The target is a WYL domain-containing protein from Bacteroidales, possibly one domain of it: MLAVTFLPLDLKKRKAMGKLEKCLYIVELLSRGKPMSLREINEHWEYSSFYDGELLPKSFGRYKEYVSAVFAIDIECDKRTNKYYIANPDYIENNALYKYLLSAFHVEALVELAMKHKDCVVLENAPSGVEYLQLILKAIDQGVVIEFDYYSFNKKTVTHQQRIPCFLKTWEQRWYLIAEPLSRKTPTVYALERISNLRLSEERATPSPDIKPQTYFDACFGVNHEVCPPQLIKLKVYGSQVDYIKARPLHESQQEIETGEGWSIFSYWLRPSYNFYQAVLWNREKVEVLEPVEVRNEVREIVERICSYYIK

Our starting design is a minibinder of 64 residues: GKLTKREEKLLMAMLLIVLRTEDRLKKAEKSGGSPEDLQIVRALLSQPFILVDGFIKEIEKKLQ

Structure prediction before any mutation:
């Protein structure tokens, strides 16, 4: 983070950002696969957050050269139609770095447009706490303790926390901080939307080496960190829900192990937890836990409690 | 492993997106941004941070 902090400042000073931004916008626009004339490109350009005047043929030519030299992306023109296109699209499609970069750039370019058209754009309420991401990453990089207030739903009170930040995780479009107490006991998962008054302290501490971000939640579900052994879980899925679950697997361990008329059975290797039962029940009556019996019974008990609300 | 010159340029481009994202967040919080503007910025800018995470994970694979 310190190197990243100094590097962004240096880039700002050089003012190279305007040219790079314009070039990346053009690449993203053409990467969608539709050839476009310079006029058509300008129609999109004037609504972009990078707009500073019409793209003229000479300027556009220089941007094409820059894109080729820097990114190895070739923009060519079909002479018959006067439309530009990316001549080597497989180079982009087969490179994960380009995919992430262009997607991020696309969203960034849309922010200004969305702000100008907020009467026509309906967004979900974004949870608070996104503004703390930079501070948390800075604290991790510097190896310092963070201090913050946390709202506890259980106690319905705000408590002051001092924690060693370990890593960040997303789940269901929300951000979570995994942080170790100074006592070095089990880390806690903090929802950023319930954090306030976050600041870095001068106290130095780094996470225990056993806390490895890439493996900490192995065989876990969501943001529930469980220590019980993983179990083989079988879900029977009914009707059209089979296609939805195949398109968007419930867990990285999902395997379709059996199919029939109007149903499929999927296996999972995971530690059942509160978030897992939420995901099962989100599918209402279209998902049934087959095995193990303990997990099946847990769902039955939940459903019986729900049923009791409606059959009095 | 080691990043190529092109991969270094891609990383620099992603860092520019992070900077722009941070500037927009600051602008929406301080200089007369409406509550609606702040909501839009928060909703959209959470996605770039997710994409930055994916990008960094790919970079980390290259450095192993």

The binder lays two helices across a mostly helical site. Target residues Leu97, Tyr100, Leu101 and Ala104 offer a nonpolar surface that extends toward Val107, Val111 and Met115, with Trp175 to one side. The target's Glu21, Glu108, Glu112 and Lys118 supply charges. The structures and outcomes we will see are all computed predictions, with no affinity measurements behind them.

## Candidate 1: position 55

Modelling of F55V against the target places it far below the starting design, our best so far. Phe55, on the binder's second helix, rests against target Leu97, Tyr100 and Leu101. With valine there, no reliable pose emerges. The likely reason is that a short, branched side chain cannot fill the space of an aromatic ring. We keep phenylalanine.

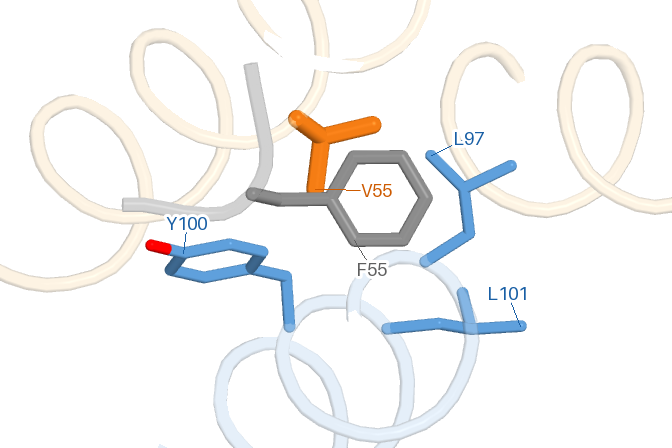
F55V beside target Leu97, Tyr100 and Leu101, with the old side chain gray, the new one orange and target residues blue. Throughout, dashed lines are the polar contacts of just the one model drawn; the text goes by what most predictions agree on, which may be fewer bonds.

## Candidate 2: positions 20, 50 and 54

Carrying R20M, I50M and G54I, the binder is predicted to bind worse than the best design so far. Binder Arg20 forms salt bridges with target Glu21 and Glu108 and hydrogen bonds with Ser49, while Ile50 and Gly54 only graze target Trp175 and Tyr100. Losing that charge is a plausible cause, but with three mutations and an uncertain pose we cannot be sure. None is kept.

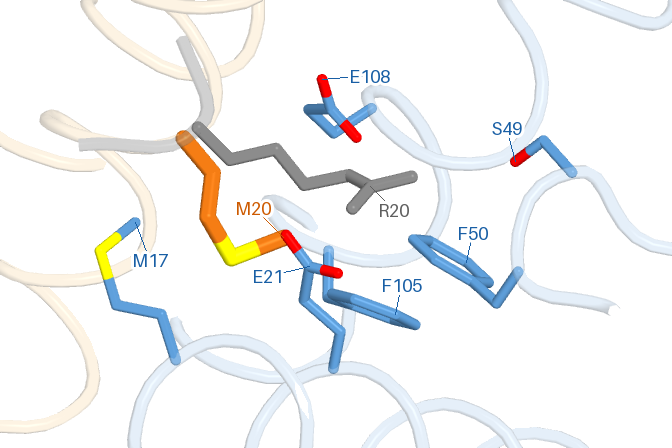
R20M among target Glu21, Ser49, Phe50 and Glu108.

## Candidate 3: positions 7, 16 and 49

The binder bearing E7F, L16T and F49Y is expected to engage the target less tightly than the best design so far. Originally, binder Glu7 brushes target Leu97, Leu16 meets Met17 and Leu20, and Phe49 lies against Val130, Leu133 and Trp175. Two nonpolar side chains acquire hydroxyl groups, which can be costly to bury. The variant cannot be placed confidently, so the cause stays open, and we discard it.

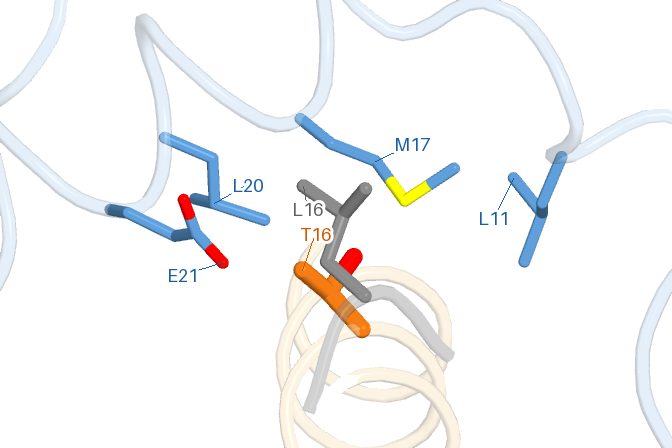
L16T near target Met17, Leu20 and Glu21.

## Candidate 4: positions 53, 54 and 56

Introduced together, D53Y, G54F and I56E are a predicted improvement for binding. These second-helix positions previously offered the target almost nothing. Now Tyr53 leans on target Leu137 and hydrogen bonds to Asp141, Phe54 packs against Tyr100, and Glu56 reaches Leu2. Binder Lys57 also gains a salt bridge to target Asp141, although Arg42 loses one to Glu131.

The added aromatic surface may help, as may removing an aspartate near an acidic target residue. We cannot divide the credit, and all three mutations go forward.

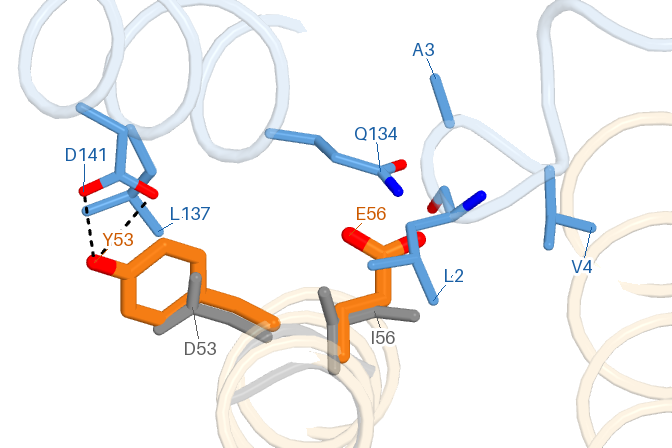
D53Y and I56E near target Leu2, Leu137 and Asp141, with the old binder laid onto the new pose.

## Candidate 5: position 37

With D37E, predicted binding stays about where it was. Binder Asp37 already touches target Met115 and pairs with Lys118. Glutamate preserves both interactions and adds some packing against the lysine, so either acid seems to serve. We stay with aspartate.

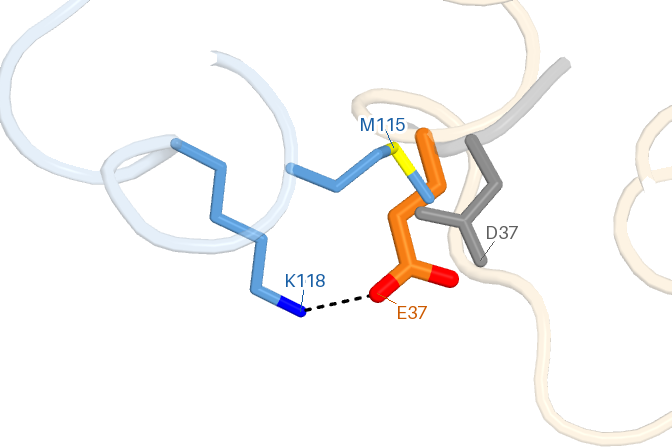
D37E beside target Met115 and Lys118.

## Candidate 6: positions 6, 53 and 63

Modelling puts the combination of R6D, Y53R and L63V far below the best design so far, without a dependable pose. Binder Arg6 had been lying against target Phe71 and Ala72, and Tyr53 against Leu137 and Asp141; Leu63 had no lasting contact. A short aspartate and a charged arginine may be poor substitutes at the first two positions, though neither is tested alone. All three are dropped.

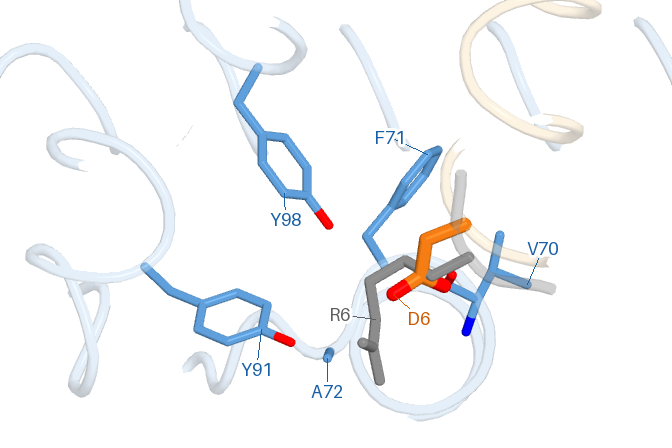
R6D near target Val70, Phe71 and Ala72, with the variant laid onto the earlier design's pose.

## Candidate 7: position 46

Carrying S46Y, the binder is predicted to bind better than the best design so far. Serine at this second-helix position already touches target Val130 and Trp175, and tyrosine keeps the same partners. Its ring presumably covers more of their nonpolar surface. The gain comes even though binder Gln39 loses hydrogen bonds to the target backbone at Leu123 and Glu124. This mutation stands alone, so it earns the credit, and we keep it.

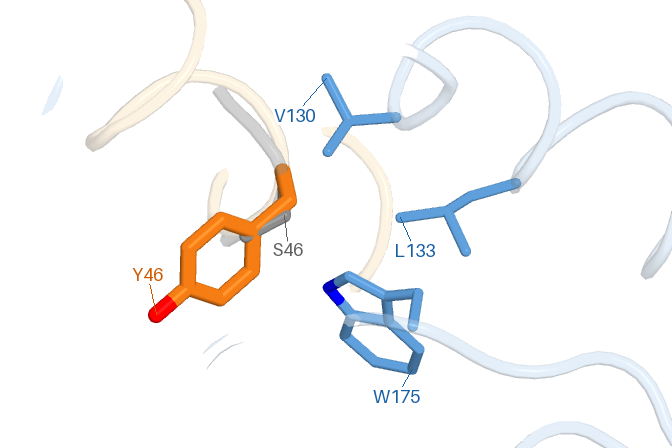
S46Y beside target Val130, Leu133 and Trp175.

## Candidate 8: positions 11, 14 and 17

With L11Y, M14Q and I17V on its first helix, the binder is expected to hold the target less tightly than the best design so far. Met14 packs against target Tyr100, Leu101 and Ala104, whereas glutamine only skims Leu101. Val17 retains the contacts with target Ala104 and Phe105 and adds Glu108, and Tyr11 merely brushes Ala3. Suspicion falls on the polar amide in a nonpolar patch. We set this candidate aside.

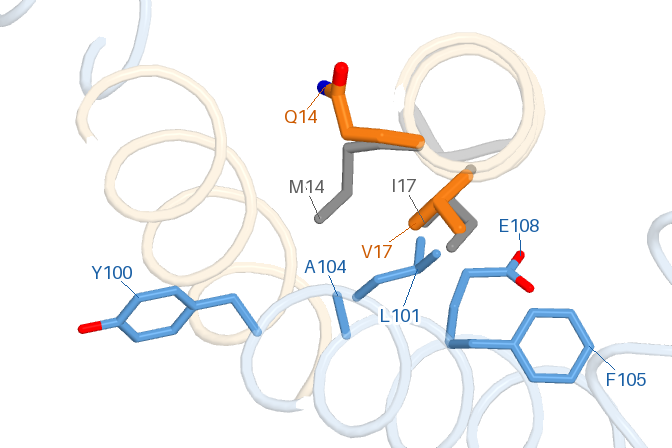
I17V and M14Q against target Tyr100, Leu101, Ala104, Phe105 and Glu108.

## Candidate 9: positions 47, 50 and 55

Together, Q47K, I50L and F55V are a large predicted setback for binding. Binder Gln47 had rested on target Val107, Ile50 on Trp175, and Phe55 on Leu97, Tyr100 and Leu101. The variant has no trustworthy pose. F55V alone was very damaging earlier and could account for this, so we learn little about its companions. Nothing carries forward.

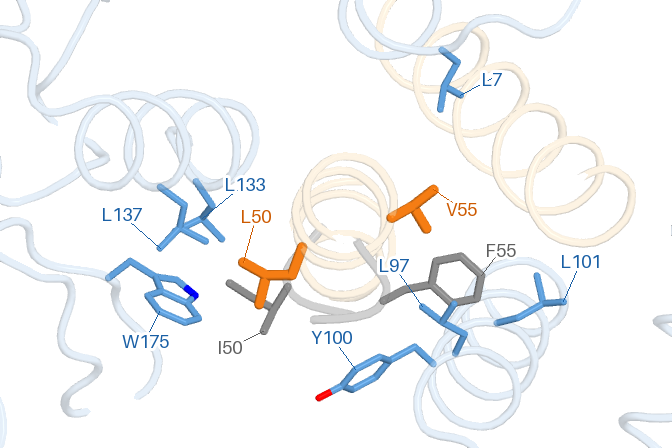
I50L and F55V with target Leu97, Tyr100, Leu101 and Trp175.

## Candidate 10: positions 7, 25 and 39

With E7D, L25R and Q39Y, predicted binding goes down. Asp7 settles against target Leu97, but Arg25 finds no stable partner, although the leucine it replaces grazed Glu131. Tyr39 packs against target Asn125 and Ala126, giving up glutamine's hydrogen bond to Asn125. Elsewhere, binder contacts with target Val107, Val111 and Ala114 disappear. These losses may outweigh the gains, and the mutations are not kept.

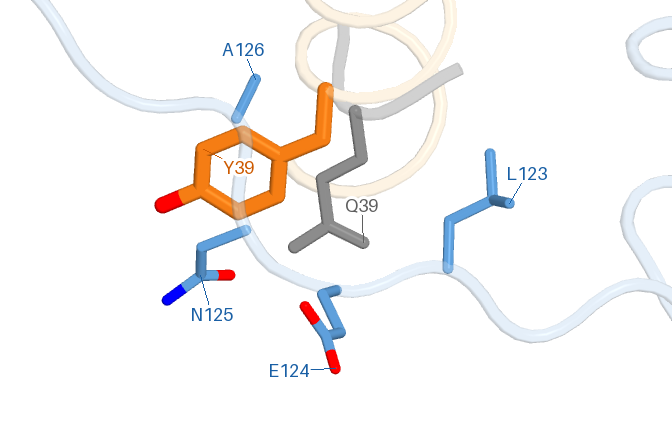
Q39Y beside target Leu123, Glu124, Asn125 and Ala126.

## Candidate 11: positions 6, 14 and 19

The calculation ranks R6W, M14V and L19G, taken together, far below the best design so far. Binder Arg6 had hydrogen bonded to the backbone of target Val70, Met14 had covered the patch around Leu101, and Leu19 had touched Arg14. Tryptophan may lack arginine's reach, valine is shorter than methionine, and glycine can loosen a helix. Without a credible pose we cannot choose among these explanations. We keep none of the three.

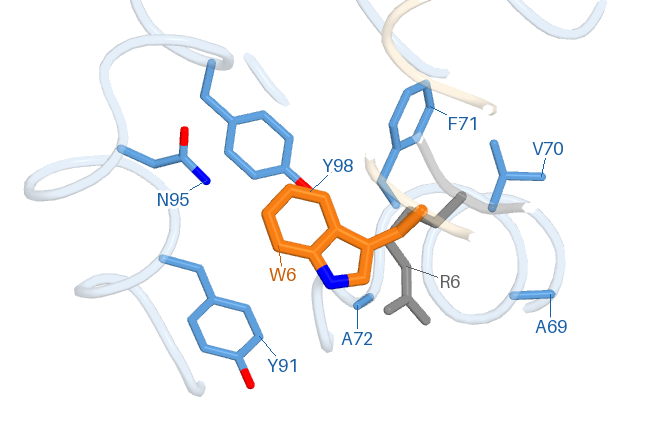
R6W near target Val70, Phe71 and Tyr91.

## Candidate 12: positions 16, 57 and 60

Carrying L16Y, K57R and E60L, the binder is predicted to bind worse than the best design so far. Tyr16 keeps leucine's contacts with target Met17 and Glu21 and exchanges Arg14 for Phe50. Arg57 preserves the salt bridge to target Asp141, while Leu60 loses a faint touch on Leu2. These modest changes do not explain the decline. The candidate is dropped.

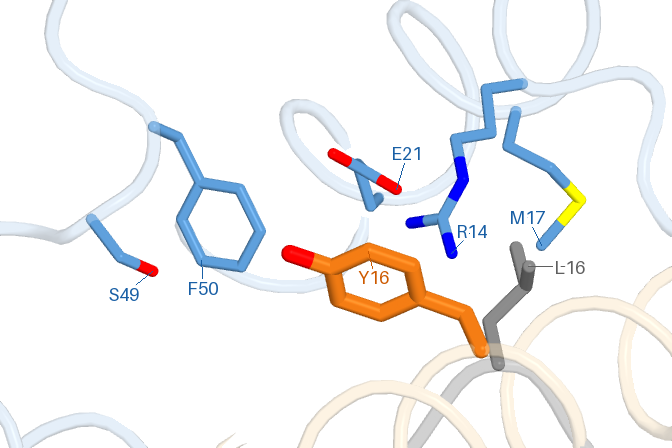
L16Y among target Arg14, Met17, Glu21 and Phe50.

## Candidate 13: positions 24, 25 and 47

The binder bearing R24N, L25A and Q47M is modelled as engaging the target less tightly than the best design so far. Arg24 bridges to target Glu108 and Glu112; asparagine offers a hydrogen bond to Glu108 but no charge. Ala25 loses touch with target Glu131, and Met47 only grazes Val107. Binder Arg20 picks up salt bridges to target Glu21 and Glu112, apparently without making up the difference. We leave these mutations behind.

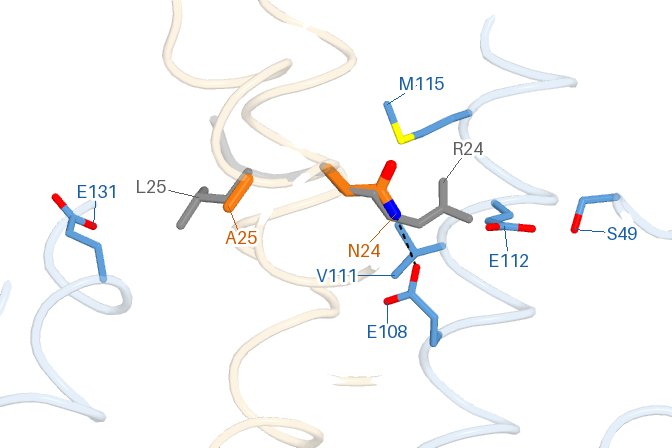
R24N and L25A near target Glu108, Val111, Glu112 and Glu131.

## Candidate 14: positions 14 and 37

Introduced as a pair, M14Q and D37E are a major setback for predicted binding. Glu37 still pairs with target Lys118, but Gln14 again loses Tyr100 and Ala104 and hardly reaches Leu101. Because D37E alone was about neutral in an earlier design, M14Q is the likely cause. Methionine's long, nonpolar side chain seems well suited here, and we keep neither mutation.

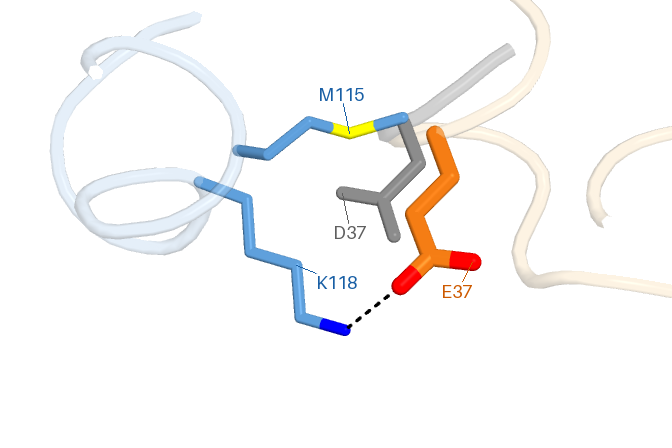
D37E next to target Met115 and Lys118.

## Candidate 15: positions 16 and 17

With L16G and I17V, predicted binding goes up. Gly16 gives up most of leucine's contact with target Arg14, Met17 and Glu21, while Val17 holds Ala104 and Phe105 and adds Glu108. Along the same helix, binder Arg6 gains a hydrogen bond to target Tyr91, Glu7 meets Leu97, and Lys9 meets Leu20.

Smaller side chains may let this helix seat better, despite glycine's usual cost to helices. Neither mutation is tested alone, and both go forward.

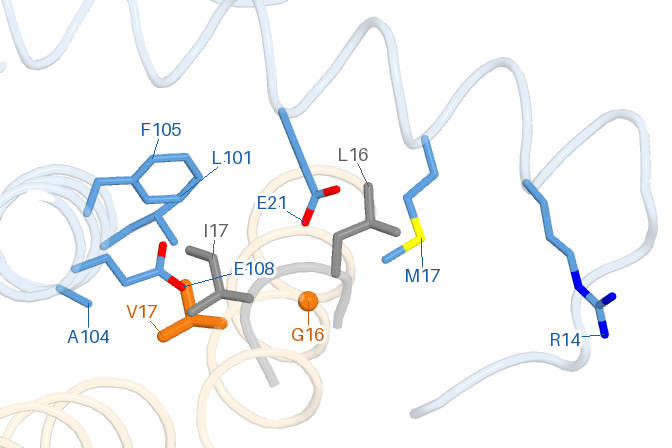
I17V and L16G with target Met17, Glu21, Ala104, Phe105 and Glu108.

## Candidate 16: positions 24, 37 and 60

Modelling places the binder with R24K, D37E and E60D about level with the best design so far. Each mutation conserves charge. Lys24 keeps the salt bridge to target Glu112 and adds contact with Val111, Glu37 keeps its bridge to Lys118, and position 60 makes no steady contact either way. We retain the existing design.

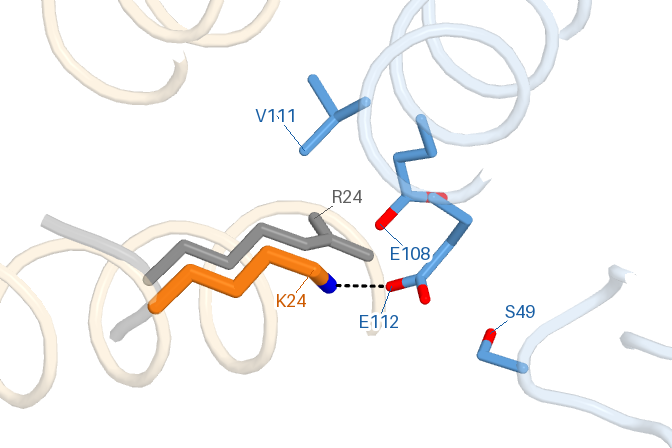
R24K near target Glu108, Val111 and Glu112.

## What the target wants

The overall best is candidate 15, which carries L16G, I17V, S46Y, D53Y, G54F and I56E. It has a confidently modelled interface and is predicted to bind far better than the start.

Its sequence is: GKLTKREEKLLMAMLGVVLRTEDRLKKAEKSGGSPEDLQIVRALLYQPFILVYFFEKEIEKKLQ

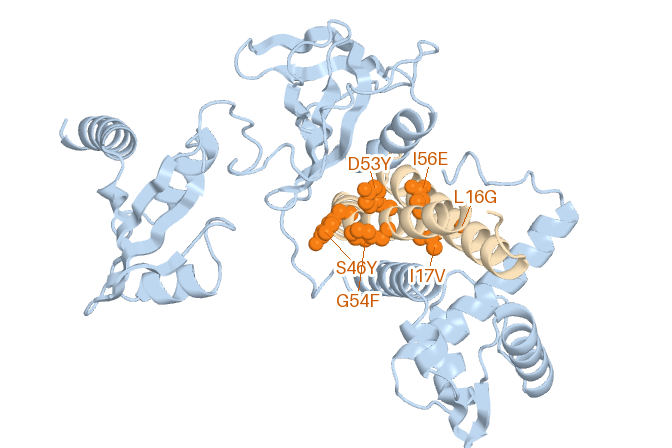
The whole final complex, with the target pale blue, the binder pale orange and side chains that differ from the start as orange spheres.

The predictions favor substantial nonpolar side chains over target Leu97, Tyr100, Leu101 and Ala104, above all binder Phe55 and Met14, with Leu10 and Leu51 alongside. They also favor tyrosine at binder position 46, against target Trp175. Tyr53, Phe54 and Glu56 help as a group, although in the final model Tyr53 has no steady contact and Glu56 sits near the like charge of target Asp141. Small residues at binder positions 16 and 17 are favored as a pair.

Around this core, the models support positive charges at binder positions 20 and 24, facing target Glu21, Glu108 and Glu112, and either acid at 37, facing Lys118. Binder Arg6 hydrogen bonds to the target's Val70 backbone and Tyr91. The predictions argue most clearly against shrinking Phe55 to valine or making Met14 polar. Replacing Arg6 or neutralizing Arg20 or Arg24 also looks risky, though that evidence comes only from combined mutations.